# Minibinder design against a bacterial thioredoxin domain-containing protein

Target, a bacterial thioredoxin domain-containing protein (possibly a single domain of it): MRTPTALSLLLLGLSPLTWACKSEPPPAYVRLQGTAPTVADAPPSRALLIVFWASWCPPCRQETPQLVALAQAPPEDLQVVVFSHDETPQAVESFFKGPPPAPLHLRLDVDKRAGDAFGVDQLPVSVLLVDGRQVARFSGPREWDAGAMRRLLERLIREPPPSAPRPLD

Starting binder, 74 residues: MPPPPRFRATLIFRRRGRERRRRLPPAATLDEAYSEAARAARRFAPSADDSLYFEIDDGDPFIIYFDPRDRPAR

Structure prediction before any mutation:
Amino acid sequence: MRTPTALSLLLLGLSPLTWACKSEPPPAYVRLQGTAPTVADAPPSRALLIVFWASWCPPCRQETPQLVALAQAPPEDLQVVVFSHDETPQAVESFFKGPPPAPLHLRLDVDKRAGDAFGVDQLPVSVLLVDGRQVARFSGPREWDAGAMRRLLERLIREPPPSAPRPLD
Amino acid sequence: MPPPPRFRATLIFRRRGRERRRRLPPAATLDEAYSEAARAARRFAPSADDSLYFEIDDGDPFIIYFDPRDRPAR
């Protein structure tokens, strides 16, 4: 992270046209406790899969059945939280033909505040937080219920990448 | 039908706006690709201003971060 630097993201709350994470840099890291108030509403869990989604988004619709399957039987310590960029709850309910499945913990991202905090500029984007750190980011639809994906999530939760490197040799 | 190499990780190191990419050997499973990338990443010592991550290319690439620093909230 850097480049002078990912700080560029700090420049970019109001100056999005430069070094913006929107075009090239990796997304900003976000602490669970400090950067997204709606994330603080998530059920307590060591890991969160935060999914930015909308009912009008074709690749979002494509991944939804597998996302629901993952959320209904999640790996240990994982909760799914969906931020919808739909304008109304009725748009979401029309897609699901009823209330969204409860395990998705779906909420509207009014004014796209959570999306902006995670540098989301297209949908779907999913972010895995473990112990309050972003450890993975997935752009585009995923086969969330596939065995390979489930095993990767389990491994990232069990053995997340280190938060700080050690000095080498 | 023979499966192609399903997973290829590319290790990405960014410093001062410059990016270096290193493609790792393809792996038969996602878990193996992650293991190889994690092993290769241990050779780096990024500072708070650096970023180190890798992409796994399985058709829809995704990013896993090896050195996510605590970044100050904006």

The site comprises a target strand (R133 to S139), the loop carrying R142, and a helix presenting A148, L152, R155 and L156. The starting binder lays a strand (P61 to I64) along the target's strand and rests L30, D31, Y34 and S35 against the target's helix. All structures and binding effects here are computed, not measured. Each mutant is built on the current lead, initially the starting binder, and compared with it.

1. P68L replaces a binder loop proline that packs against target R133. The mutant ranks higher and becomes the current lead. L68 finds no lasting contact, but the binder shifts and its D70 meets target S163. Removing proline's backbone constraint may let the loop settle more favorably.

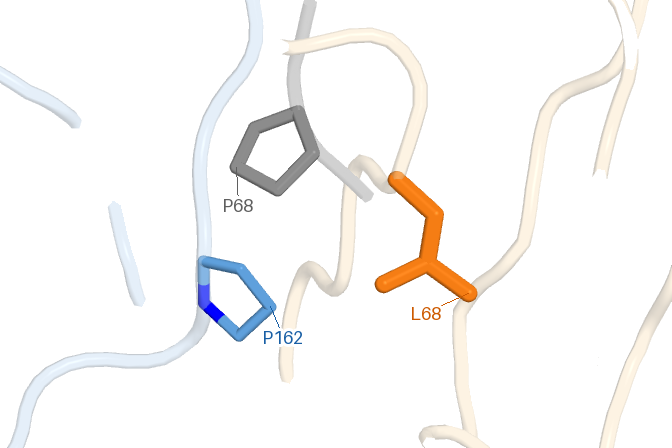
P68L near target P162, with the old side chain in gray, the new one in orange and target residues in blue. Here and below, any dashes link polar atoms that lie close in one sampled model; the discussion ignores those that don't recur across predictions.

2. D60N changes a binder loop residue whose backbone hydrogen-bonds to target R142, and I64V shortens a strand residue touching target L156. The predicted effect is positive, and both are kept. N60 retains that bond and adds one to the backbone of target P141, while V64 lies against target P161. Asparagine can donate a hydrogen bond where aspartate cannot, which may help, though either mutation could be responsible.

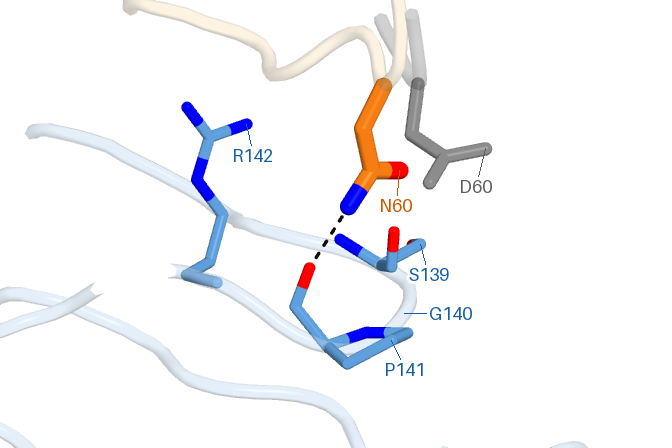
D60N beside target S139, G140, P141 and R142.

3. F62I alters a binder strand residue lying against target F138, R142 and L152, while A73P alters a tail residue with no regular target contact. The pair is predicted to boost binding and joins the current lead. I62 touches the same residues, P73 stays free, and binder P61 now pairs its backbone with target S139. Isoleucine favors strands and may help extend the pairing, but its effect is not isolated.

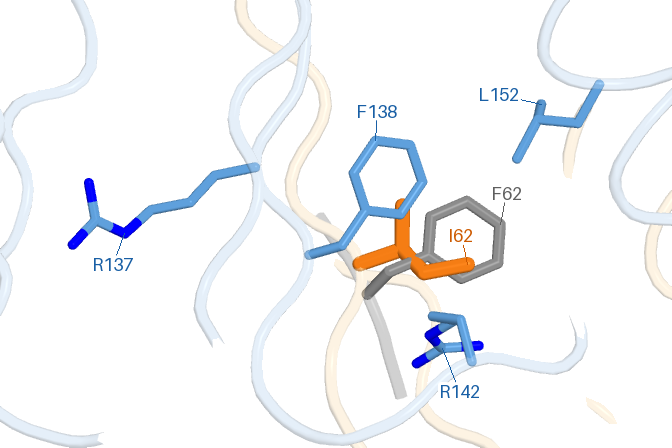
F62I among target R137, F138, R142 and L152.

4. F66P replaces a binder loop residue packed on target P161 and P162, and P72F replaces one that does not engage the target. This mutant scores below the current lead and is dropped. P66 only grazes target P161, and F72 gains no contact. In this setting, the aromatic packing seems to be lost with nothing to replace it.

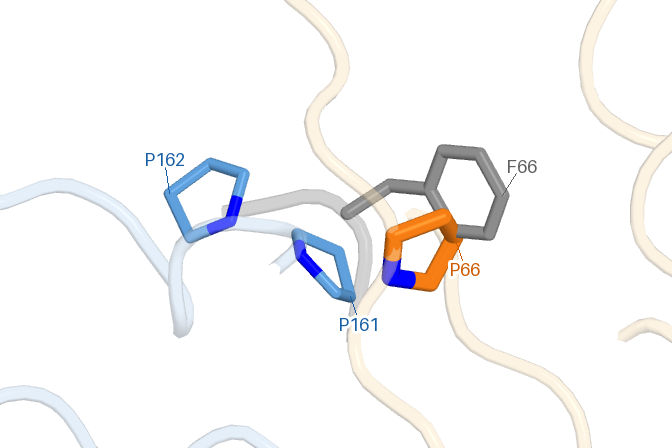
F66P beside target P161 and P162.

5. D49T changes a binder loop residue away from the interface. V64P changes a strand residue that lightly brushes target V135, A136, L156 and P161. The result is a large predicted loss, so neither is kept. The binder docks differently, with P64 against target P59 and P141 and T49 still free. Proline lacks a backbone NH and fits strands poorly, so it probably disrupts the pairing.

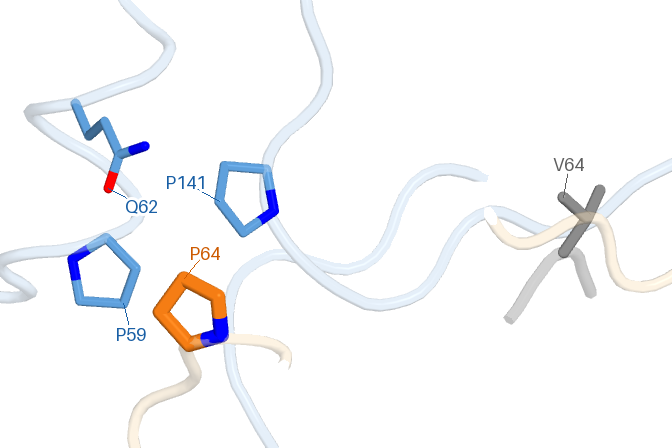
V64P with target P59, Q62 and P141.

6. R42E reverses a binder helix charge outside the interface. N60M replaces the loop residue that touches target G140 and bonds through its backbone to R142. The mutant ranks lower and is discarded. M60 keeps both contacts and adds packing on target P141, while E42 makes none. The contacts do not explain the loss, which could come from either mutation.

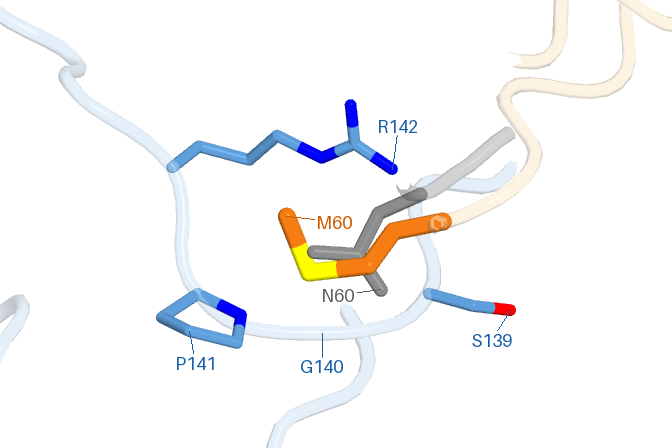
N60M beside target S139, G140, P141 and R142.

7. A48L, S51V, D67Y and R69V are made together. Binder loop residues A48 and D67 skim target P165 and S163 respectively, while S51 (strand) and R69 (loop) have no lasting contacts. Predicted binding is essentially unchanged, and the current lead stays. Y67 pairs its backbone with target P162 and packs along S163 to P165, and the other new residues stay clear. Extra contact with this proline-rich tail apparently need not bring a net gain.

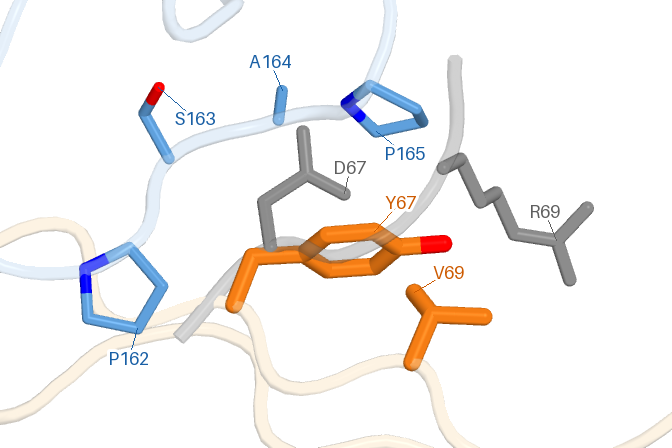
D67Y and R69V near target P162, S163, A164 and P165.

8. Y65G removes a binder loop side chain that covers target Q134 to R137, at a position whose backbone pairs with V135. The predicted effect is negative, and the mutant is set aside. G65 preserves the backbone bond but loses the packing. Leaving this face of the target's strand uncovered is the likely cost.

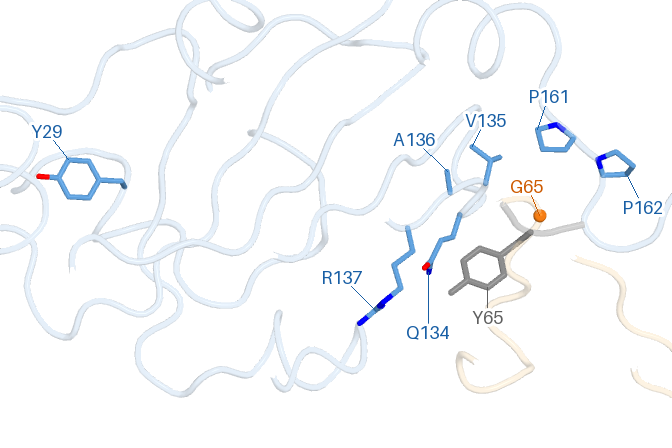
Y65G beside target Q134 to R137, P161 and P162.

9. E36R reverses the charge of a binder helix residue that has no consistent target contact. It ranks level with the current lead and is not adopted. R36 also stays off the target, which probably explains why its charge matters little.

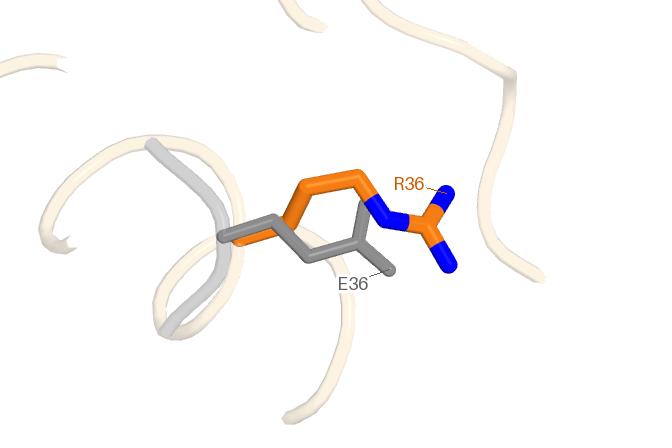
E36R, with no target residue close enough to be drawn.

10. L30Y enlarges a binder helix residue seated on target A148 and L152, and L68M changes a loop residue just touching target P162 and S163. The mutant scores far below the current lead and is dropped. Y30 adds contact with target M149, but binder Y34 leaves L152 for target E159 and P161. M68 merely grazes target R133. The bulkier ring may push the binder's helix out of place, although L68M could contribute.

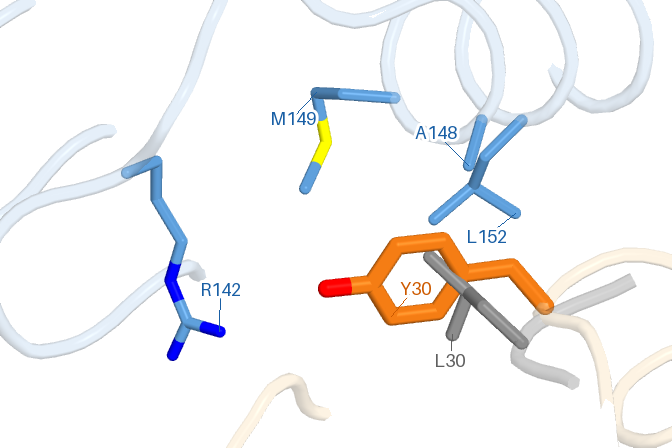
L30Y among target R142, A148, M149 and L152.

11. Y34P, D49E, Y65F and L68Y are combined. Binder helix residue Y34 rests on target L152, R155 and L156. In the binder's loops, D49 is free, Y65 covers target Q134 to R137, and L68 brushes target P162 and S163. The set is predicted to diminish binding sharply and is not kept. P34 loses target R155, E49 remains free, F65 keeps the tyrosine's contacts, and Y68 reaches target S163 and P165. Proline in the helix is the likeliest cause, since it removes a broad ring and a helical hydrogen bond.

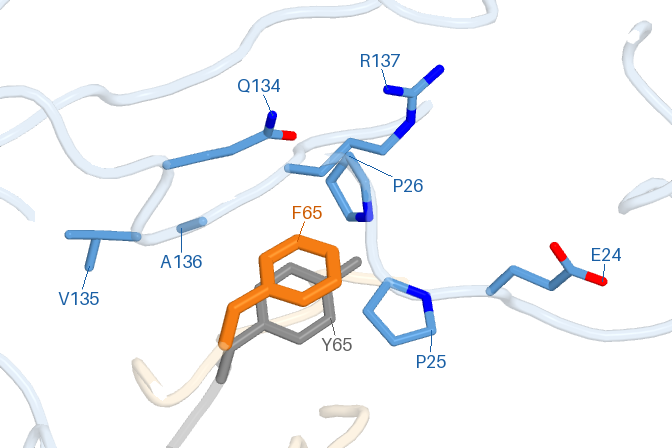
Y65F with target E24 to P26 and Q134 to R137.

12. R16D and E55L change binder loop and strand residues that lie off the target. With them come Y65G, at the residue covering target Q134 to R137, and F66P, at the one packed on target P161 and P162. The result is a predicted gain, and all four enter the current lead. D16 grazes target L168, and L55 makes no contact. G65 still pairs with target V135, while P66 bonds through its backbone to target R133 and packs on S163 and A164. Binder L68 now covers Q134 to R137, as Y65 did. On the binder's helix, L30 moves from target A148 to M149, and D31 gains A148 and R151. Y65G and F66P each appeared in a lower-ranking mutant, but together they may reshape the loop so that L68 takes over. R16D and E55L may also contribute.

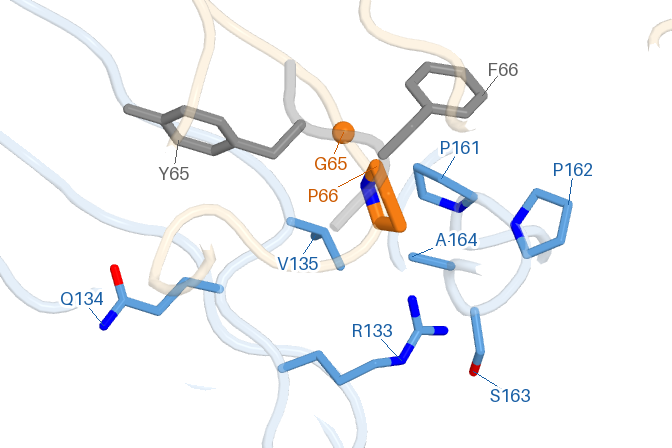
Y65G and F66P with target R133 to V135 and P161 to A164.

13. F54V, in a binder strand, and P72F, in its tail, both replace residues without sustained target contact. The predicted effect is neutral, so the current lead stands. Neither new residue engages the target. This tolerance suggests that F66P, then still next to Y65, caused the loss in mutant 4.

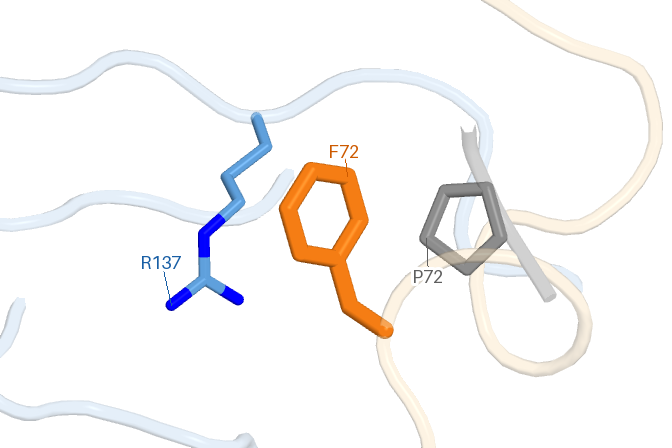
P72F near target R137.

14. P66L replaces the binder loop proline that bonds to target R133 and packs on S163 and A164. The mutant ranks much lower and is discarded. L66 trades those contacts for target P161, and binder L30 and D31 lose some of their helix contacts. As this is the only mutation, the proline clearly matters in the model, probably by fixing the loop's shape next to G65.

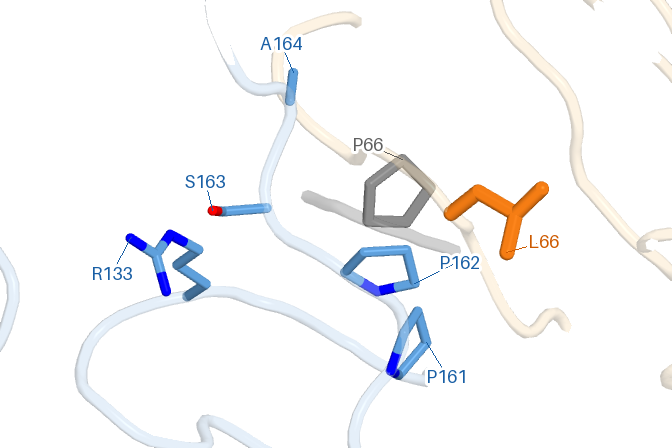
P66L with target R133 and P161 to A164.

15. I63E changes a binder strand residue backbone-paired with target R137, and G65W changes the loop residue paired with target V135. The predicted effect is strongly negative, and neither is kept. Both pairings survive, and E63 packs on R137 without forming a salt bridge. W65 lies against target P161 and P162, while binder P66 loses target R133 and S163. Tryptophan may undo the glycine-proline loop shape, though glutamate could also weaken the strand.

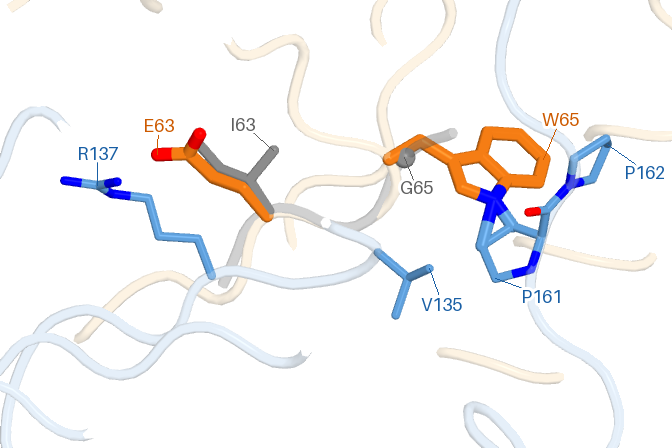
I63E and G65W with target V135, R137, P161 and P162.

The best design is mutant 12, which carries R16D, E55L, D60N, F62I, I64V, Y65G, F66P, P68L and A73P. It ranks far above the starting binder, and its interface is predicted with confidence.

Final sequence: MPPPPRFRATLIFRRDGRERRRRLPPAATLDEAYSEAARAARRFAPSADDSLYFLIDDGNPIIVGPDLRDRPPR

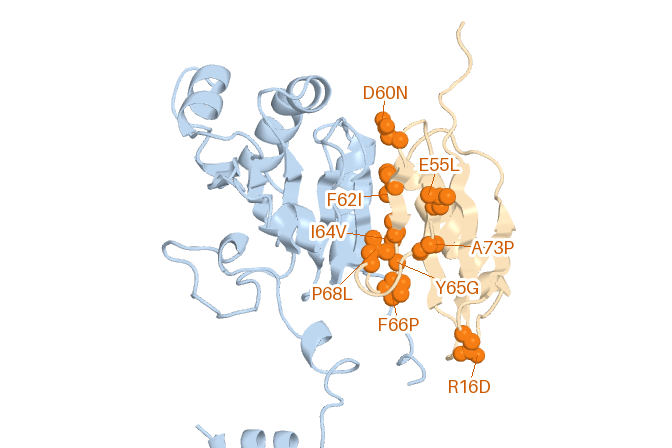
The final complex, with the target in pale blue, the binder in pale orange and side chains that differ from the start as orange spheres.

The predictions favor a binder that pairs with the target's strand while packing against its helix. Binder P61, I63, G65 and L68 make backbone bonds to target S139, R137, V135 and Q134 respectively. Strand-forming hydrophobic residues suit binder positions 62 to 64, with I62 against target F138 and R142. The face of target Q134 to R137 prefers a hydrophobic cover, supplied by binder Y65 or, once G65 and P66 are both present, by L68.

On the target's helix, the models favor binder leucine at 30 against M149 and L152, and tyrosine at 34 across L152, R155 and L156. The target's arginines take acidic or polar partners: binder D31 for R151, S35 for R155, and D58 and the N60 backbone for R142.

The predictions argue against proline at binder 34 or 64, a bulky ring at 30, and larger residues in place of the G65 and P66 pair, although only P66L was tested alone. Mutations at binder 36, 54 and 72 make little predicted difference. Binder R71 remains close to target K22, a possible charge repulsion that is untested.